# Sequence changes in a minibinder for AmmeMemoRadiSam system protein A

The target was AmmeMemoRadiSam system protein A from unclassified Blastocatellia, possibly a single domain of it.

Target sequence: MSVDFPPDNISPTDLARISVESFVRDHVVIEPPRNPQGILAGRAGAFVTLRMRDGDLRGCIGTILPLKPTVAAEIIENAIGAACRDHRFSRVLPEELVDIVYGVDVLSAPEPVSGPEELDPLRFGIIISSVDGFRRGVLLPGISGIQTVEQQWQAVHSKAGISIGEKVLIQRFTVTRFGKD

Starting binder sequence: PNYEGMGYYALIEAVAREFIKSFDAVDAFIEEARKRGANGESIERFAREHKAVSDGVLDVFRSLLQEPAQ

Computed backbone of the complex, before any changes:
Amino acid sequence: MSVDFPPDNISPTDLARISVESFVRDHVVIEPPRNPQGILAGRAGAFVTLRMRDGDLRGCIGTILPLKPTVAAEIIENAIGAACRDHRFSRVLPEELVDIVYGVDVLSAPEPVSGPEELDPLRFGIIISSVDGFRRGVLLPGISGIQTVEQQWQAVHSKAGISIGEKVLIQRFTVTRFGKD
Amino acid sequence: PNYEGMGYYALIEAVAREFIKSFDAVDAFIEEARKRGANGESIERFAREHKAVSDGVLDVFRSLLQEPAQ
Repeated sequence: MSVDFPPDNISPTDLARISVESFVRDHVVIEPPRNPQGILAGRAGAFVTLRMRDGDLRGCIGTILPLKPTVAAEIIENAIGAACRDHRFSRVLPEELVDIVYGVDVLSAPEPVSGPEELDPLRFGIIISSVDGFRRGVLLPGISGIQTVEQQWQAVHSKAGISIGEKVLIQRFTVTRFGKD
Repeated sequence: PNYEGMGYYALIEAVAREFIKSFDAVDAFIEEARKRGANGESIERFAREHKAVSDGVLDVFRSLLQEPAQ
């Protein structure tokens, strides 16, 4: 009996999909490709986004600090997180799988921001942290309806539960985005 | 490492990085042993046991550090 590994050049979104399908259907965490190629071989944070076919968000979970040796392994785990551990949503059921569309964002290492001129919601995601460190919010770049720095600022504060005007630590990052929408 | 003055998430990340360094060192040992032709069954059992431990520890950090982003 042979163990099947995903192809070394599997797309990030196909990797996310088979990870979710395997876990939701069979409670199996797949192995990563044996010799991942390209971006899958790197070590970086990654976010997996699940949407219903009509466009509605179904889950979006990721890690900023990479916890796995490769992006491939990071995607596998965060895909399961998006499907089963996003507390805003119920767990994905097997009958929903046919209607799910997958996106993957692979992150650059975040860097500190000192002023608003270093922000651009189309190019950069944003992380804000309260000074005490207990509240943190993250927004990916290129989110529909967030086109200006002011919109991004308002949205990330609301998401983090941090009041406008409160002192925060600010970071930005870029993504390599796979899967439209 | 000096943890004084760190916020909560920074502290968790600092501790996670120390575990990652240790697990990476064990990974490097396993790869070196394979290259030298060490007993294949013995080294592969050790690799499986190491993976189970590292996955378990890092799963705890994943639950603490994972983010919703949309």

All structures and outcomes below were computed, and no affinity was measured.

## Design 1

The binder swaps E13→D + I20→V + E67→Q + A69→V were strongly disfavored by the calculation. No reliable pose emerged, leaving the cause unresolved. In the parent sequence, helix 1 residue E13 and tail residue E67 both formed salt bridges with target R136, and shortening one while neutralizing the other may have removed too much.

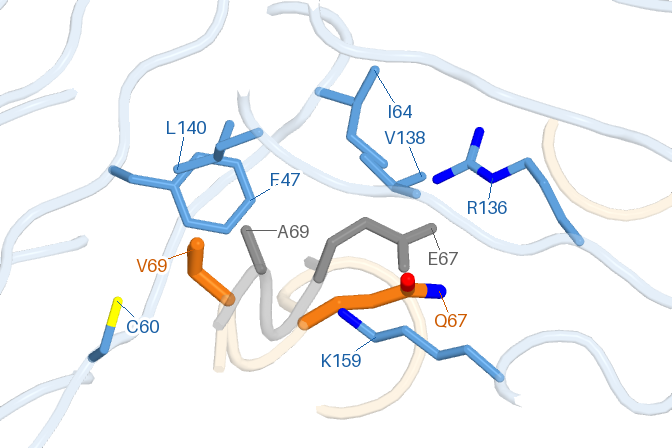
E67→Q and A69→V near target F47, R136, V138 and L140, with old side chains gray, new ones orange and target residues blue. Only one of the repeated predictions is pictured each time, with dashes for its possible hydrogen bonds; only those that persist from model to model count as bonds in the text.

## Design 2

I12→V + R17→E + H50→Y + E67→Q left predicted affinity essentially unchanged, and the parent sequence was retained. Binder Q67 gave up the salt bridge to target R136 but kept its packing on F47 and V138 and its backbone hydrogen bond with G62, suggesting that the charge was dispensable. Binder E17 still touched target L65, while positions 12 and 50 made no lasting contact.

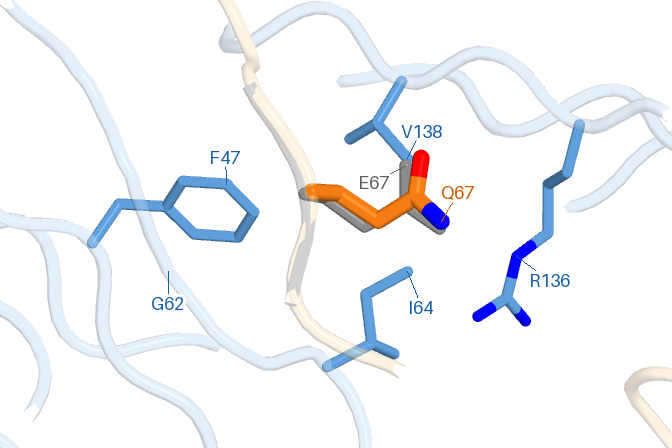
E67→Q beside target F47, G62, R136 and V138.

## Design 3

With E13→D + I20→R + R62→K + L65→K, predicted affinity fell sharply. The complex could not be modelled reliably. Binder positions 20 and 65 had lain near target L67, a greasy surface plausibly ill suited to new charges.

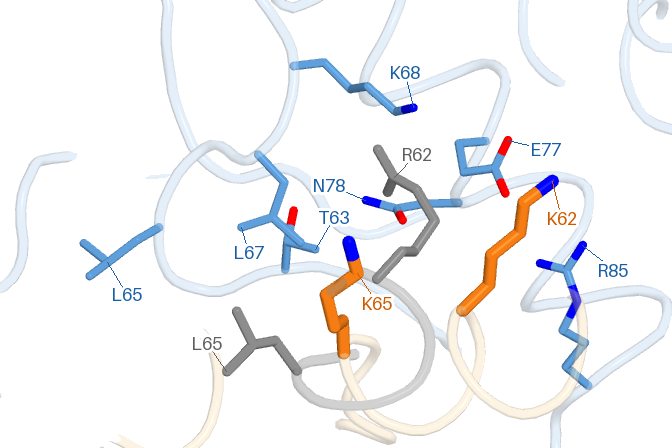
R62→K and L65→K near target L65, L67 and E77.

## Design 4

Y9→D + Q66→E outperformed in silico and became the parent sequence. In helix 1, Y9 had merely rested on target R136, whereas D9 formed a salt bridge with it and hydrogen bonds with S129 and the G133 backbone. Binder Y8 gained a backbone bond to target D132. In the tail, E66 kept its packing on target I61 and added a salt bridge to R85. Both acids thus met arginines, though their contributions were not separated.

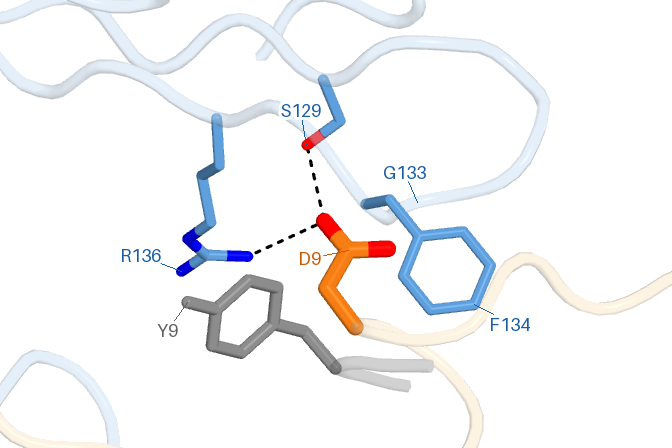
Y9→D beside target S129, G133 and R136.

## Design 5

D9→E + I20→T + R62→V + E67→L came out far behind in the prediction. Without a trustworthy pose, the reason remained uncertain. Candidates included lengthening binder D9, which had fitted against target S129, and losing the salt bridge from binder R62 to target E77.

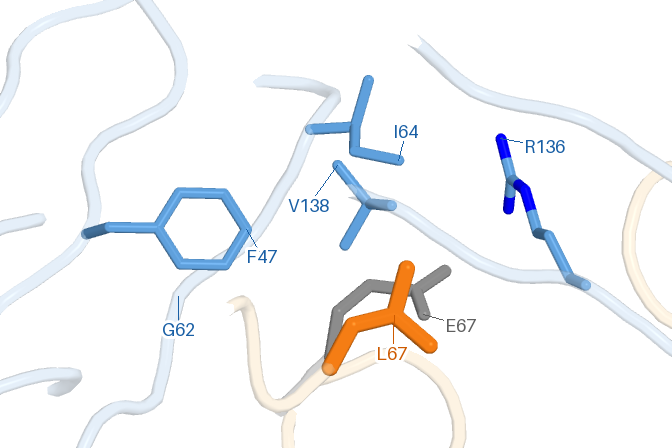
E67→L near target F47, I64, R136 and V138.

## Design 6

Y3→F + R17→Q gave a poorer predicted binder. Position 3 had no steady contact with either side chain. In helix 1, R17 had packed on target L65, which Q17 only grazed, so reduced packing may have contributed.

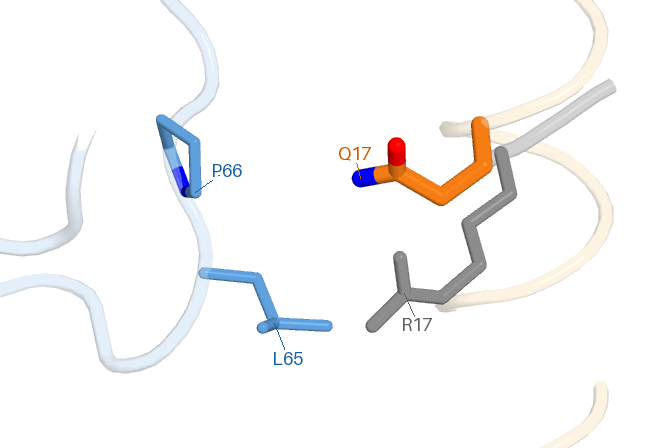
R17→Q beside target L65 and P66.

## Design 7

The calculation heavily disfavored D9→E + L65→Y + E66→D + A69→S. It offered no dependable structure. The swaps altered the reach of the acids facing target R136 and R85 and placed a hydroxyl where binder A69 had met target F47 and L140, any of which might have hurt.

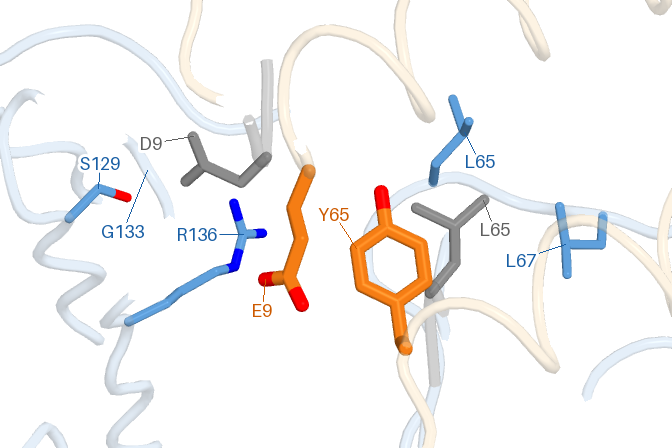
D9→E and L65→Y, overlaid on the parent pose, near target L65, L67, S129 and R136.

## Design 8

G7→S + R62→L + E67→F + P68→Y underperformed by a wide margin in silico. Its placement on the target was unresolved. Adjacent aromatic rings may have crowded the binder's tail, which had been hydrogen-bonded to target G62 and K159.

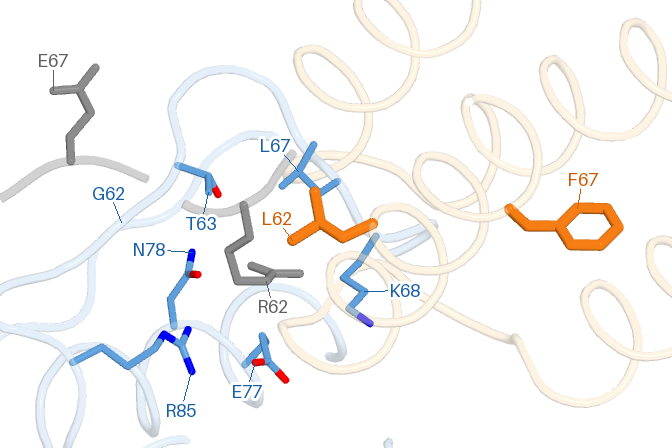
R62→L and E67→F, overlaid on the parent pose, near target G62, L67 and E77.

## Design 9

Predicted affinity rose with H50→Y + R62→Y + E67→V + P68→D, and all were carried forward. In helix 2, R62 had paired with target E77 but sat near the like charges of K68 and R85. Y62 avoided that repulsion, packed on target T63, L67, K68 and E77, and hydrogen-bonded to E74.

In the tail, P68 had offered a backbone bond to target K159, whereas D68 formed salt bridges with R88 and K159, despite nearby D86. Binder V67 lost the bridge to target R136 but kept the hydrophobic contacts with F47 and V138, and Y50 made no steady contact. Positions 62 and 68 seemed the likeliest contributors, although neither swap was isolated.

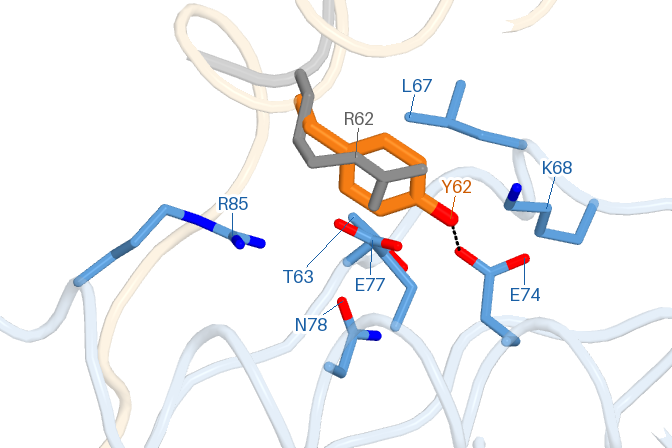
R62→Y among target T63, L67, K68, E74 and E77.

## Design 10

I20→V + S22→L + A38→V + G56→A came out ahead in the prediction, becoming the parent sequence. V20 packed on target L67 as I20 had, and the other positions made no lasting contact. Binder D59 no longer sat close to the like-charged target E77, but the contacts explained little else. Leucine and alanine may have stabilized the binder's helices.

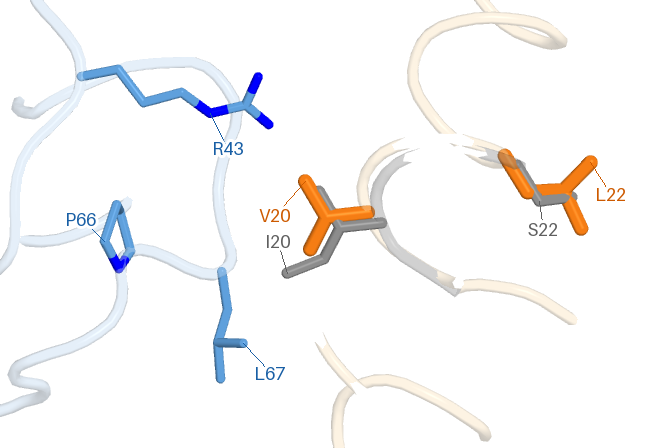
I20→V and S22→L near target R43, P66 and L67.

## Design 11

A16→L + Y62→V + E66→Y + D68→W made a much poorer predicted binder. No pose could be trusted. The swaps removed the tail acids that had paired with target R85, R88 and K159, along with the ring at binder position 62, offering several possible causes.

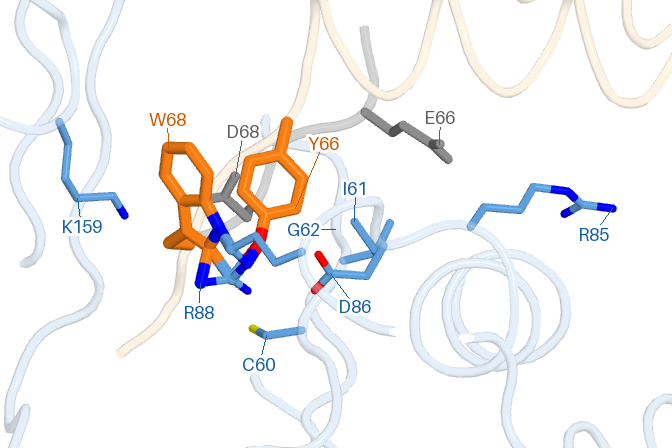
D68→W and E66→Y near target I61, R85, R88 and K159.

## Design 12

For Y8→F + R17→L + D24→F + F61→D, predicted affinity dropped steeply. The model found no settled arrangement. Binder D24 had formed a salt bridge with target R43, and F61 had covered target L67. Making the former greasy and the latter charged plausibly mismatched both sites.

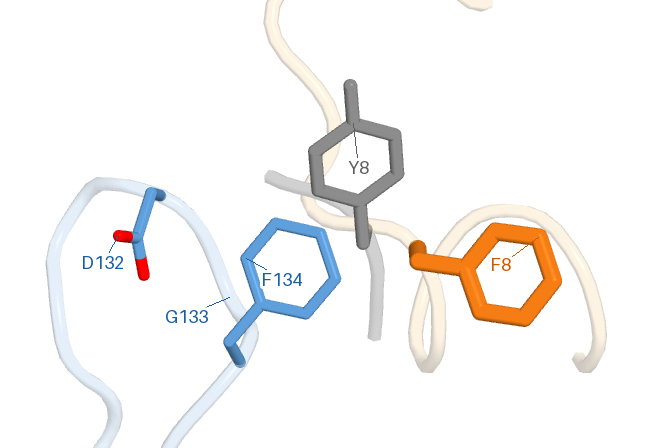
Y8→F, overlaid on the parent pose, beside target D132, G133 and F134.

## Design 13

D9→Y + R17→Q + S42→E + Y62→R underperformed in silico. Binder Y9 rested on target R136 without the hydrogen bonds to S129 and G133. Binder R62 regained its bridge to target E77, but again approached K68 and R85. Binder Q17 exchanged packing on target L65 for a bond to the P66 backbone, and E42 made no steady contact. The result was consistent with a preference for D9 and Y62.

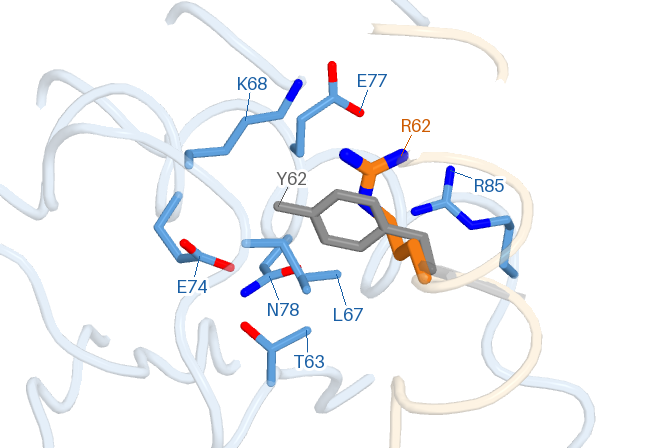
Y62→R among target K68, E74, E77 and R85.

## Design 14

G7→H + Y8→M + D24→E + E66→Q fell far behind in the prediction. Binder H7 made new contacts around target S129 and G133, but D9 lost its hold there and position 8 lost its backbone bond to target D132, suggesting that the histidine displaced its neighbors. Binder Q66 traded the salt bridge with target R85 for a hydrogen bond to N78, while E24 still paired with target R43.

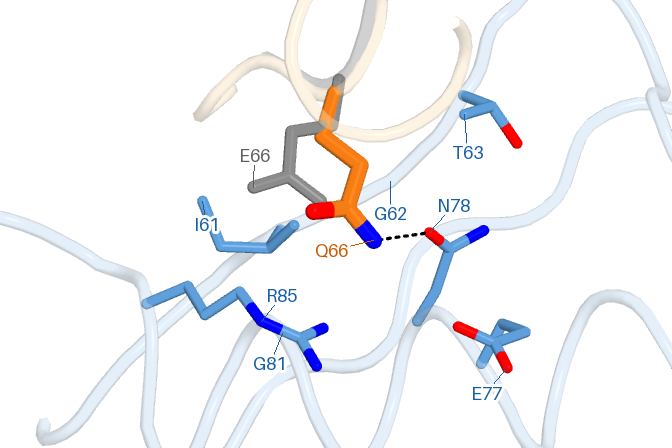
E66→Q near target I61, N78 and R85.

## Design 15

R17→Q + V20→P + D24→E + L64→D was markedly disfavored by the calculation. No credible pose was available to explain this. Proline probably distorted helix 1 where binder V20 had met target L67.

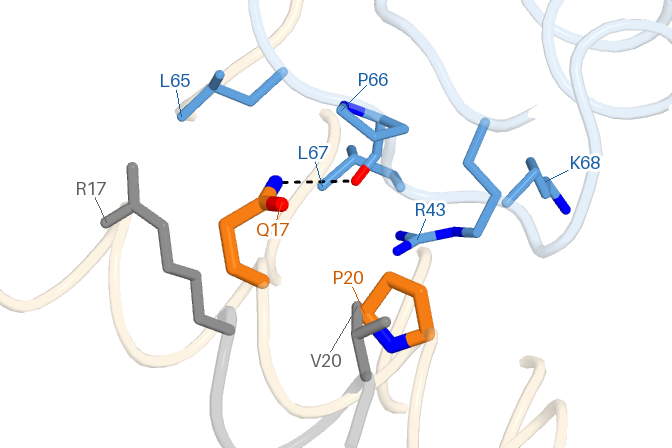
V20→P and R17→Q near target L65, P66 and L67.

## Design 16

Predicted affinity declined greatly with D9→N + D24→N. Binder N9 still bonded to the target G133 backbone but lost S129, and N24 only brushed target R43, where D24 had formed a salt bridge. Since these swaps largely preserved size, the lost carboxylates probably mattered at one or both sites.

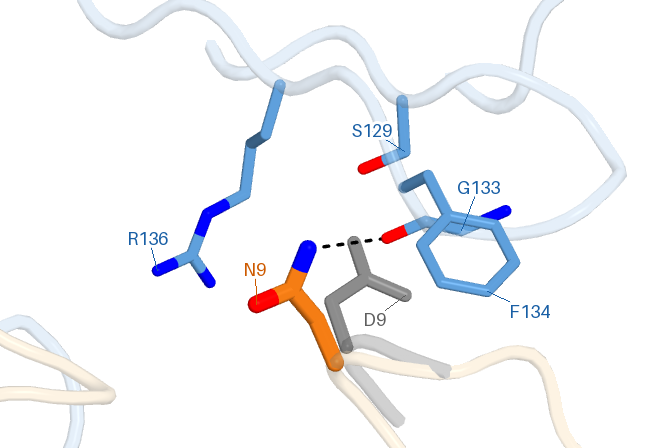
D9→N beside target S129, G133 and R136.

## Design 17

L58→E + E66→N performed far below the parent sequence in silico. Binder N66 still packed on target I61 but lost the bridge to R85. In helix 2, L58 had lightly touched target L67 and K68, and E58 formed a salt bridge with K68. That gain apparently could not offset the loss at position 66 or the removal of leucine, and binder D59 again approached target E77.

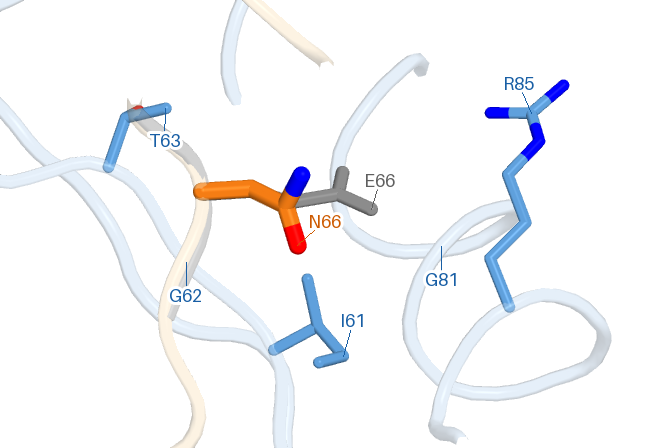
E66→N near target I61 and R85.

## Design 18

D9→R + F61→Y yielded a far poorer predicted binder. R9 lost the hydrogen bonds to target S129 and G133 and brought a positive charge beside R136. In helix 2, the more polar Y61 scarcely reached target L67, on which F61 had packed. Either change could have been responsible.

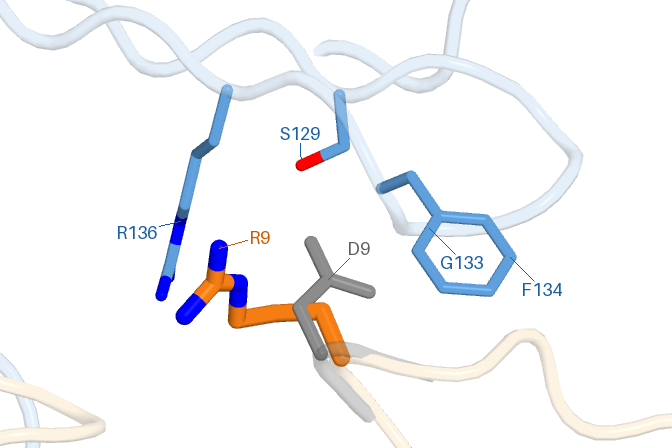
D9→R beside target S129, G133 and R136.

## Preferences of the target

Design 10 was the best overall, with a confidently modelled interface and a far better predicted result than the starting binder. It combined Y9→D + I20→V + S22→L + A38→V + H50→Y + G56→A + R62→Y + Q66→E + E67→V + P68→D.

Final binder sequence: PNYEGMGYDALIEAVAREFVKLFDAVDAFIEEARKRGVNGESIERFAREYKAVSDAVLDVFYSLLEVDAQ

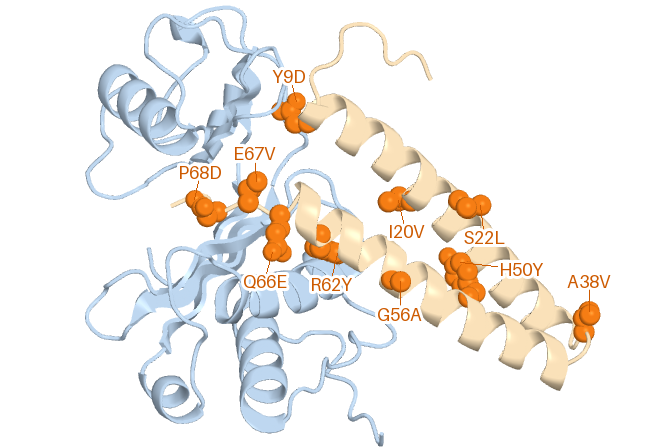
The final complex, with the target pale blue, the binder pale orange and side chains that differ from the start as orange spheres.

Because swaps came in groups, preferences at single positions remained inferences. The predictions favored binder acids facing polar and basic target sites: D9 at S129 and G133, E13 at R136, D24 at R43, E66 at R85, and D68 at R88 and K159. They also favored hydrophobic cover of target L67 by binder V20, F61 and L65, alongside a tyrosine at 62 that reached target E74. Binder Y8 lay against target F134, and R17 against target L65.

In the binder's tail, position 67 needed no charge, and valine served against target F47 and V138. Binder A69 packed on target L140, while Q70, never varied, hydrogen-bonded to target T49 and R51.

The calculation disfavored designs that neutralized or reversed the acids at binder positions 9, 24 and 66, or put charges in place of the hydrophobic residues facing target L67. Designs with bulk at position 7, aromatic residues at 66 to 68, or proline within helix 1 also came out behind.